# Designing a nanobody against a bacterial HPt domain-containing protein

Target, a bacterial HPt domain-containing protein: MNLEELSSNLGLEKEDYLELLELLVGTGTQDINTLKEAVAANDADRAAKAAHSLKGATANLGLMDLSELARQAEMQAKQGTLQGIEEKIEALQAKLNEVATLAS

Starting nanobody, numbered sequentially along the chain: EVQLVESGGGLVEAGGSLRLSCVASGLTDSIFMMAWFRQVPGQEREFVSHIRSLSGKTYYADSVKGRFTISRDNAKNAMYLQMNELKPDDTAVYYCAAVTLESNFNSGEDAYAFWGQGTQVTVSS

The predicted pose of the binder on its target:
């Protein structure tokens, strides 16, 4: 992902976009933690809501790979099955860590 | 979704001071920045000041620099505008606005997706 190209697509100055990514890392970490807790509690509705929040924020900032992973987790949780969702959560965390590196 | 409520407007003599408050509620963790705008009927809305949620970086319109100070209290989800040395030209409805992670960043001022209902400031000579 080219950070400079992405910031141009959203019509922001580079400095502004990096601060937005920093904010996303913070809220995205909270969403992933909520998702983990929901899975541990077998709470599919709460898991779907956390994944939905992450999907929306990442799409809005043009992070489409991350948003697609969040969409897949949301859809699985909406089907009422949390079997194997931990793999998706790990992939979400790995992608968010990449964003954190870019924002730093 | 973010809700914004302004307060602190009123009538004041030229040279006086007012402090505006804006309290945010809802998904406040997603707020990127909060801003004050003002509008005189029949005129376009004018940017006054903004403050970033993470860095605390501030910006001021030239017309208010040195007289107005923006600040925030993260514990209360509140933003303040201290207005000193008020002039009749500062008379307007003042609006609190927010940019969040859900805002449309392609649209400049339209990135302010959430607005309060406004508070009237009237400065008499």
């Amino acid at each position: 992902m080219n950070l400079e190209e992405l910031s141009s697509n959203l019509g922001l100055e580079k400095e502004d976009y990096l601060e937005l990514l920093e904010l996303l890392v913070g809220t995205g970490t909270q969403d992933i933690n909520t998702l983990k807790e929901a899975v541990a509690a077998n709470d599919a509705d709460r898991a779907a809501k956390a994944a939905h929040s992450l999907k929306g924020a990442t799409a809005n900032l043009g992070l489409m790979d991350l948003s697609e992973l969040a969409r897949q987790a949301e859809m699985q949780a909406k089907q009422g099955t949390l079997q194997g969702i931990e793999e998706k959560i790990e992939a979400l965390q790995a992608k968010l860590n990449e964003v954190a590196t870019l924002a730093s | 979704e973010v809700q914004l409520v302004e307060s602190g407007g009123g009538l004041v003599e030229a040279g006086g001071s007012l402090r505006l408050s804006c309290v945010a509620s809802g998904l406040t963790d997603s707020i990127f920045m909060m801003a004050w705008f003002r509008q005189v009927p029949g005129q376009e809305r004018e940017f006054v000041s903004h403050i970033r949620s993470l860095s605390g970086k501030t910006y001021y319109a030239d017309s208010v620099k040195g007289r107005f100070t923006i600040s925030r209290d993260n514990a209360k989800n509140a933003m303040y505008l201290q207005m000193n040395e008020l002039k009749p030209d500062d008379t307007a409805v003042y609006y609190c606005a927010a940019v969040t992670l859900e805002s449309n960043f392609n649209s400049g001022e339209d990135a302010y997706a959430f607005w309060g209902q406004g508070t009237q400031v009237t400065v008499s000579s």

All structures and binding changes here are computed predictions, not laboratory measurements.

## 1. L101→I and E102→H

Q: In the binder's CDR3, L101 lies against target L23, L24, T27 and L61, while E102 grazes target N60. What do isoleucine and histidine do here?

A: Predicted binding is improved, and this mutant becomes the reference for subsequent substitutions. I101 trades target T27 for A57 and keeps a backbone hydrogen bond to N60, while H102 also meets A57. Closer packing may help, but neither substitution can be credited alone.

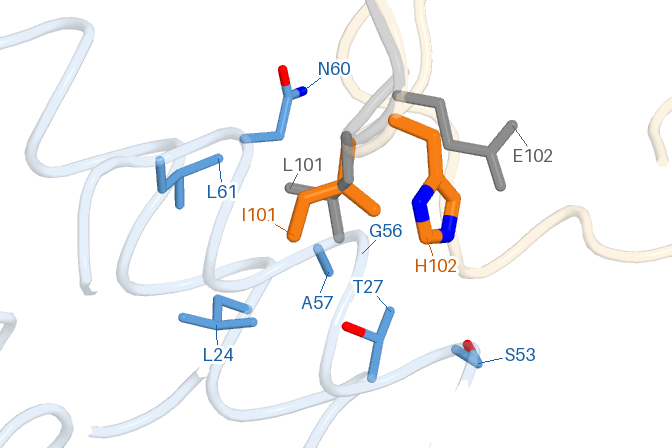
L101→I and E102→H near target L24, A57, N60 and L61, with old side chains gray, new ones orange and target residues blue. In every panel, a dashed line is a polar contact in that particular model; only those that persist from model to model count as bonds in the text.

## 2. F32→M and L54→F

Q: Binder F32, in CDR1, touches target E19 and L20; L54, in CDR2, touches E19, E22 and L23. Can methionine and phenylalanine take over?

A: Predicted binding is greatly reduced, with no reliable placement of the binder. Both positions stay hydrophobic, so shape may matter.

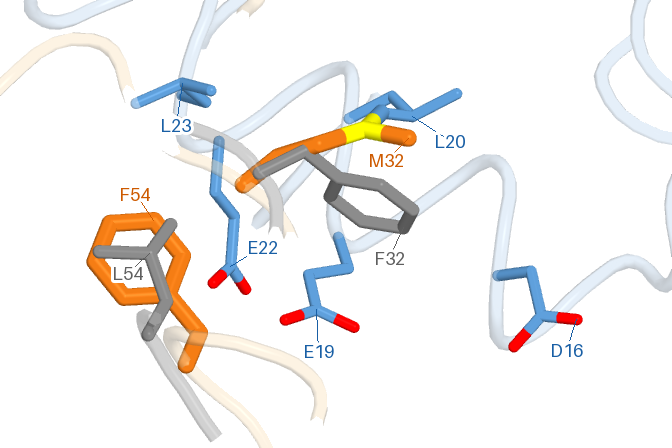
F32→M and L54→F beside target E19, L20, E22 and L23.

## 3. F32→Y and R52→G

Q: Binder R52 forms salt bridges with target D16 and E19. What if it becomes glycine while F32, against target E19 and L20, gains a hydroxyl?

A: Predicted binding is sharply reduced, and the pose becomes uncertain. Glycine cannot pair with those acidic residues, a plausible cost, though tyrosine may also contribute.

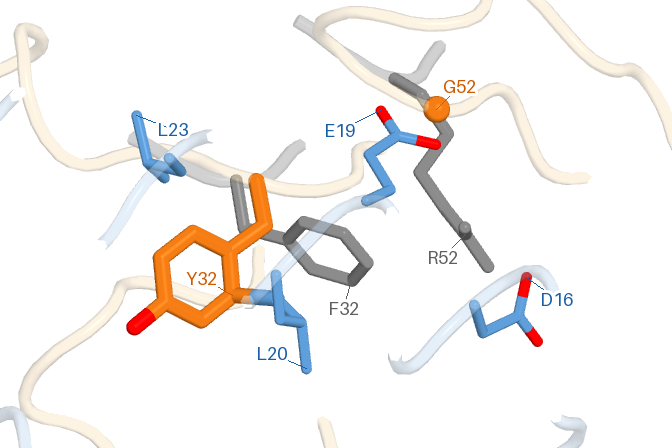
F32→Y and R52→G near target D16, E19 and L20.

## 4. F32→H and L54→S

Q: Binder F32 and L54 together cover target E19, L20, E22 and L23. Do polar replacements suit this surface?

A: The mutant's predicted binding is much reduced, without a dependable pose. The target's leucines probably lose useful hydrophobic cover.

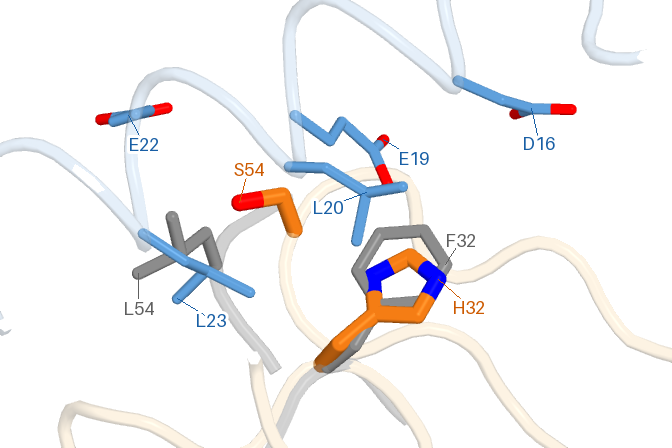
F32→H and L54→S beside target E19, L20, E22 and L23.

## 5. D29→G and I101→L

Q: Binder D29, in CDR1, hydrogen-bonds to target Q30, and I101 contacts L23, L24, A57 and L61. What follows from glycine and a return to leucine?

A: Predicted binding is essentially unchanged, so the reference stands. G29 only brushes target L23 and T27, L101 exchanges L61 for T27, and binder F105 loses target N60. Either aliphatic residue seems workable at 101.

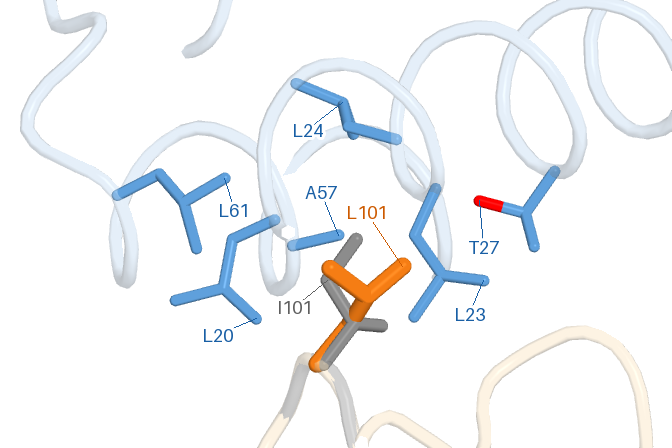
I101→L among target L23, L24, T27, A57 and L61.

## 6. D29→K and F32→L

Q: What if binder D29, partner of target Q30, reverses its charge while F32, against target E19 and L20, becomes leucine?

A: Predicted binding is heavily reduced, and no trustworthy pose emerges. Leucine may cover too little surface, but lysine's share is unknown.

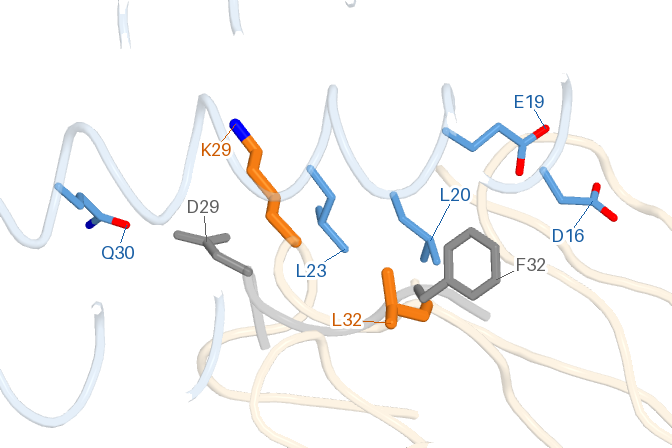
D29→K and F32→L with target E19, L20 and Q30.

## 7. F32→I and F105→W

Q: Binder F32 meets target E19 and L20, and F105, in CDR3, meets L12, L20 and N60. How does the mutant fare with the first smaller and the second larger?

A: Its predicted binding is greatly reduced, leaving the binder's position unclear. Either substitution could disturb packing around target L20.

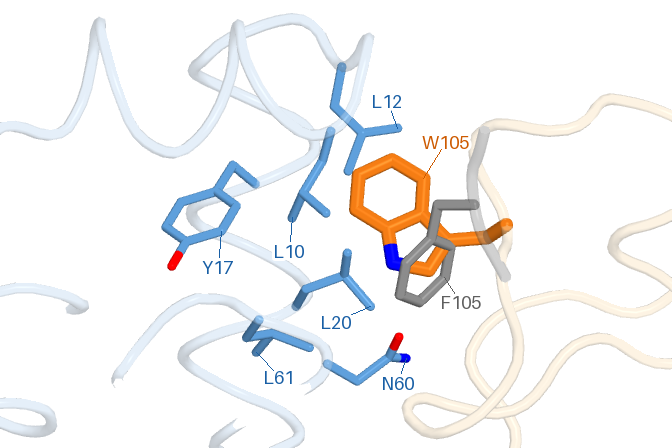
F105→W near target L12, L20 and N60, with the mutant overlaid on the reference pose.

## 8. F32→K

Q: Binder F32 touches both acidic E19 and hydrophobic L20 on the target. Does lysine suit that mixture?

A: Predicted binding is steeply reduced, with no convincing pose. This lone substitution suggests that nearby acids cannot compensate for losing a broad ring against L20.

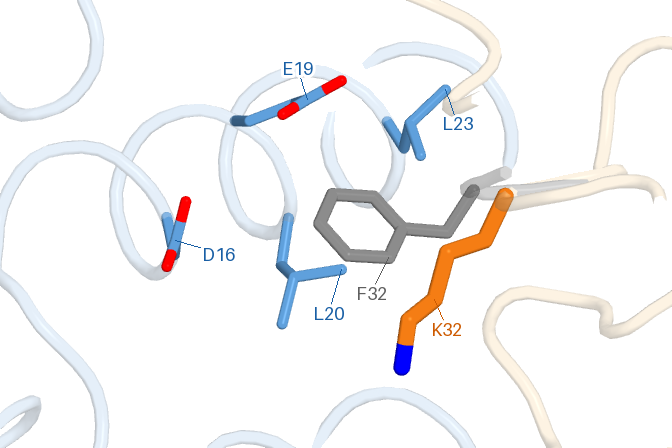
F32→K beside target D16, E19, L20 and L23.

## 9. I101→T

Q: Binder I101 nestles among target L23, L24, A57 and L61. Can threonine, also branched but smaller and polar, stand in?

A: Predicted binding is greatly reduced, and the complex cannot be modelled reliably. This nonpolar patch probably needs the hydrocarbon bulk of isoleucine or leucine.

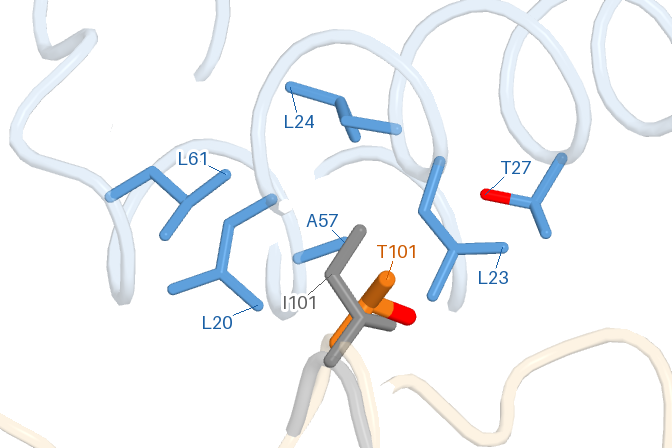
I101→T among target L23, L24, A57 and L61.

## 10. S30→V

Q: Binder S30, in CDR1, only skims target L23 and T27. What does valine do here?

A: Predicted binding is sharply reduced, without a credible pose. Such faint contacts do not explain the loss; serine might support the loop's shape.

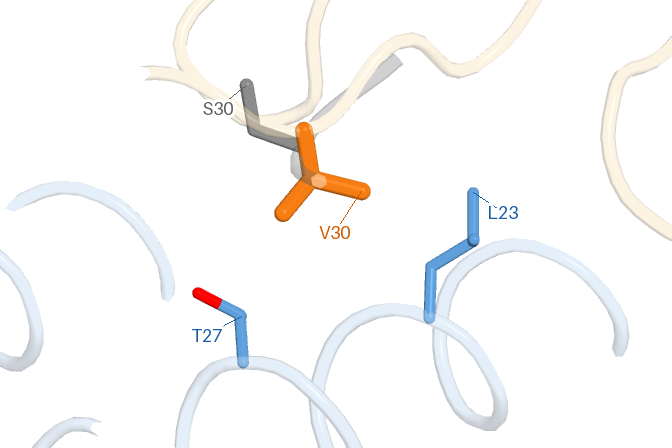
S30→V near target L23 and T27.

## 11. F32→N and F105→M

Q: Binder F32 and F105 both press on target L20. Can asparagine and methionine replace their rings?

A: The pair leaves predicted binding much reduced and the pose unresolved. Less aromatic surface around L20 is a likely cause, though the effects cannot be separated.

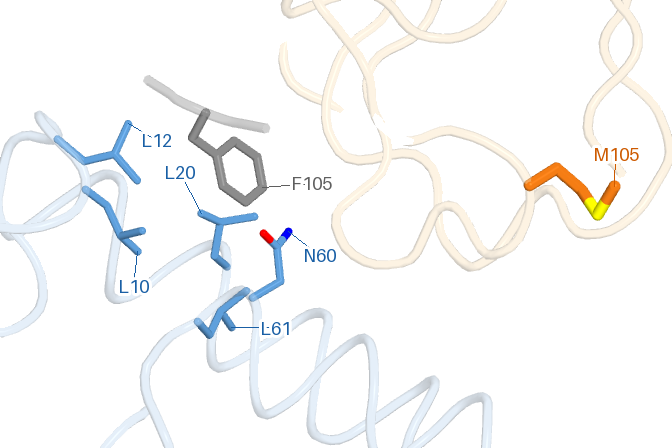
F105→M near target L12, L20 and N60, with the mutant overlaid on the reference pose.

## 12. F32→W

Q: What if binder F32, resting on target E19 and L20, becomes the larger tryptophan?

A: Predicted binding is improved, making this the reference. W32 packs against target D16, L20 and L23 and hydrogen-bonds to E19. Its indole offers both a broad nonpolar face and an NH donor, which probably suits this mixed acidic and hydrophobic surface.

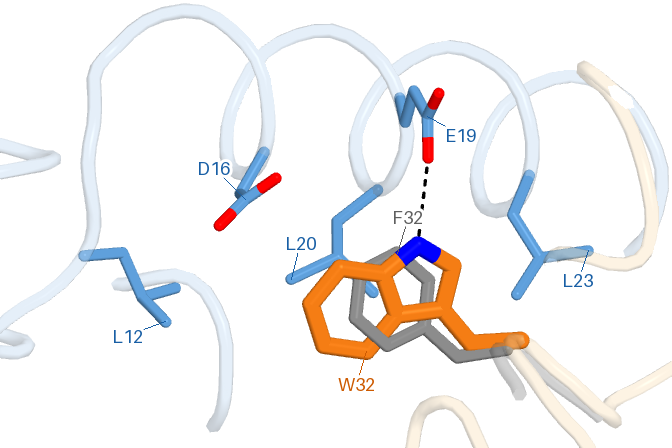
F32→W beside target D16, E19, L20 and L23.

## 13. S55→H

Q: Binder S55, in CDR2, hydrogen-bonds to target E19. How does histidine compare?

A: With histidine, predicted binding is improved, and the mutant takes over as the reference. H55 lies against target E19 and hydrogen-bonds to E22. Its longer reach apparently lets it engage the next turn of the helix.

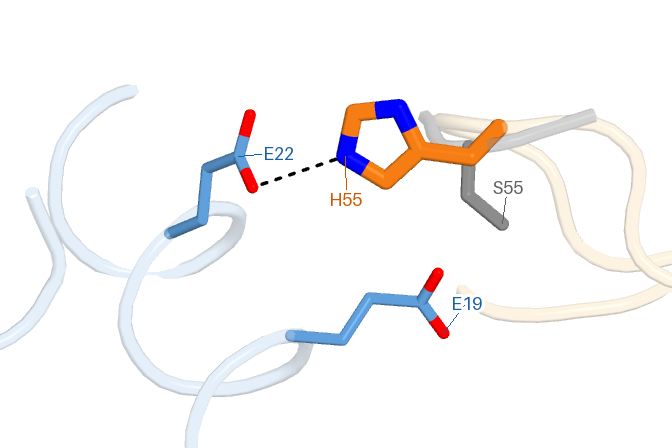
S55→H beside target E19 and E22.

## 14. S103→W and F105→D

Q: In CDR3, binder S103 makes a backbone hydrogen bond to target N60, and F105 now contacts L20 and L61. What do tryptophan and aspartate bring?

A: Predicted binding is greatly reduced. W103 keeps the bond and covers target L20, N60 and L61, but D105 finds no stable partner, and binder W32 loses target D16. Binder K57 gains a salt bridge to target D16, and H102 gains hydrogen bonds to target S53. These additions seemingly cannot offset replacing a ring with a charge beside leucines.

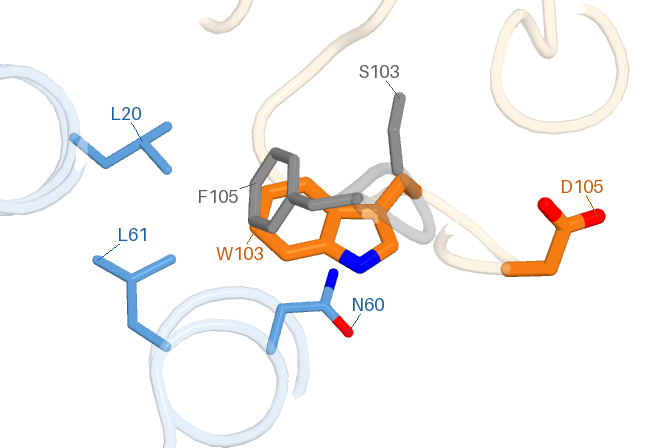
S103→W and F105→D near target L20, N60 and L61.

## 15. D29→E and I31→L

Q: In CDR1, binder D29 now just brushes target L23 and T27, and I31 grazes L23. Do two conservative substitutions matter?

A: Predicted binding is reduced. E29 has no lasting contact, and L31 still only grazes L23. Binder S30 gains packing with target L23, and H102 gains hydrogen bonds to the backbone of target S53 and A57, so the contacts offer no clear explanation.

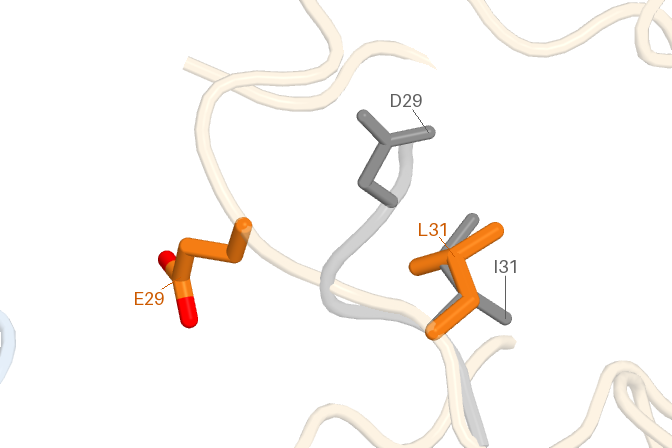
D29→E and I31→L with the reference overlaid on the mutant's pose and no target residue close enough to draw.

## 16. D29→N and I31→F

Q: Binder D29 and I31 sit loosely by target L23, with D29 also near T27. What about asparagine and phenylalanine?

A: Predicted binding is improved, and both substitutions enter the reference. N29 packs against target Q30 and hydrogen-bonds to it, while F31 scarcely reaches L23. Pairing two neutral amides may help, but a contribution from F31 cannot be excluded.

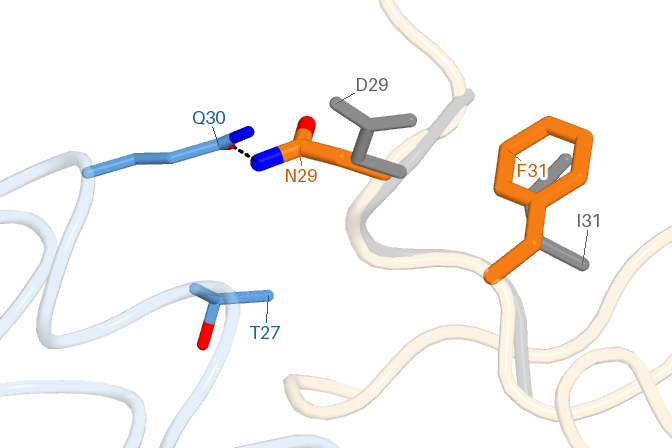
D29→N and I31→F near target T27 and Q30.

## 17. N29→D and W32→F

Q: Binder N29 engages target Q30, while W32 contacts D16 and L20 and hydrogen-bonds to E19. What if both revert to their starting residues?

A: Predicted binding is sharply reduced. D29 keeps the Q30 hydrogen bond but not the packing; F32 touches E19 and L20 but loses D16 and the hydrogen bond. This fits tryptophan's earlier benefit, though both reversions may count.

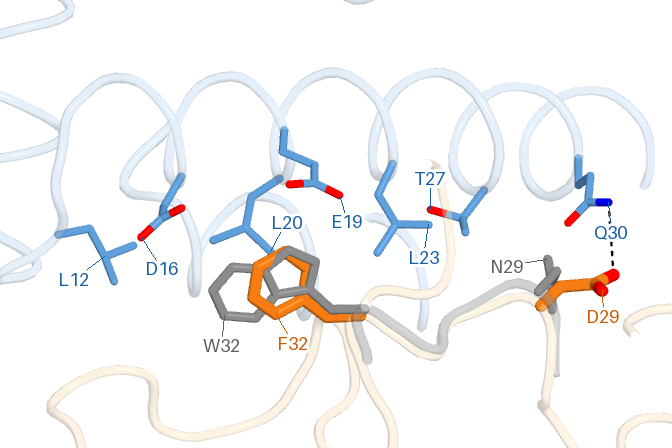
N29→D and W32→F with target D16, E19, L20 and Q30.

## 18. H102→D

Q: Binder H102 rests on target S53, G56 and A57. How does aspartate fare there?

A: Predicted binding is greatly reduced. D102 only skims target G56, A57 and N60, and binder N29 loses its packing against target Q30. These small target residues probably present a flat surface better covered by a ring than by a short, charged side chain.

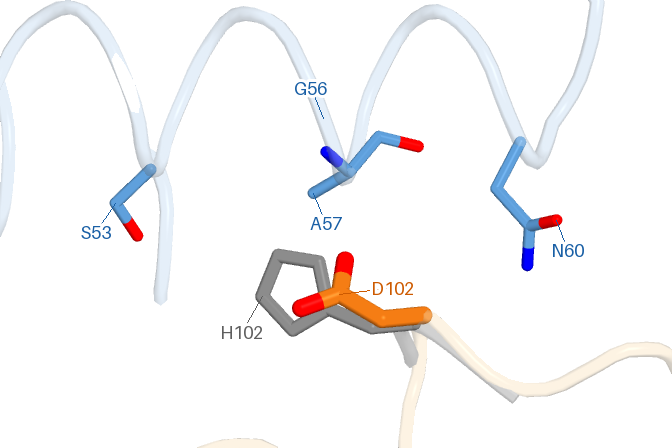
H102→D beside target S53, G56, A57 and N60.

## What the predictions favor

The best design is mutant 16, carrying D29→N, I31→F, F32→W, S55→H, L101→I and E102→H. Its predicted binding is greatly improved over the start, and its interface is modelled with confidence.

Final nanobody: EVQLVESGGGLVEAGGSLRLSCVASGLTNSFWMMAWFRQVPGQEREFVSHIRSLHGKTYYADSVKGRFTISRDNAKNAMYLQMNELKPDDTAVYYCAAVTIHSNFNSGEDAYAFWGQGTQVTVSS

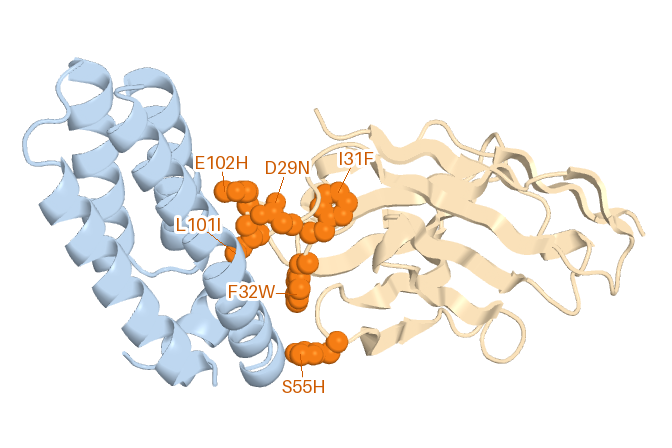
The whole final complex, with the target pale blue, the binder pale orange and side chains that differ from the start as orange spheres.

The predictions favor hydrophobic cover for the target's leucines: isoleucine or leucine at binder 101 against L23 and L24, phenylalanine at 105 against L12, L20 and L61, and leucine at 54 against L23. Positions 54 and 105 only changed alongside other substitutions, so their preferences are less certain.

The target's acidic D16, E19 and E22 appear to want hydrogen-bond donors and positive charge, supplied by binder W32, R52 and H55, with tryptophan also covering L20. Binder H102 suits the surface at target S53, G56 and A57, and N29 pairs with target Q30. The backbone at binder 101 and 103 holds target N60.

The predictions argue against lysine at binder 32, threonine at 101, aspartate at 102 and valine at 30. Paired substitutions also advise caution about shrinking residue 32, removing R52 or putting a charge at 105.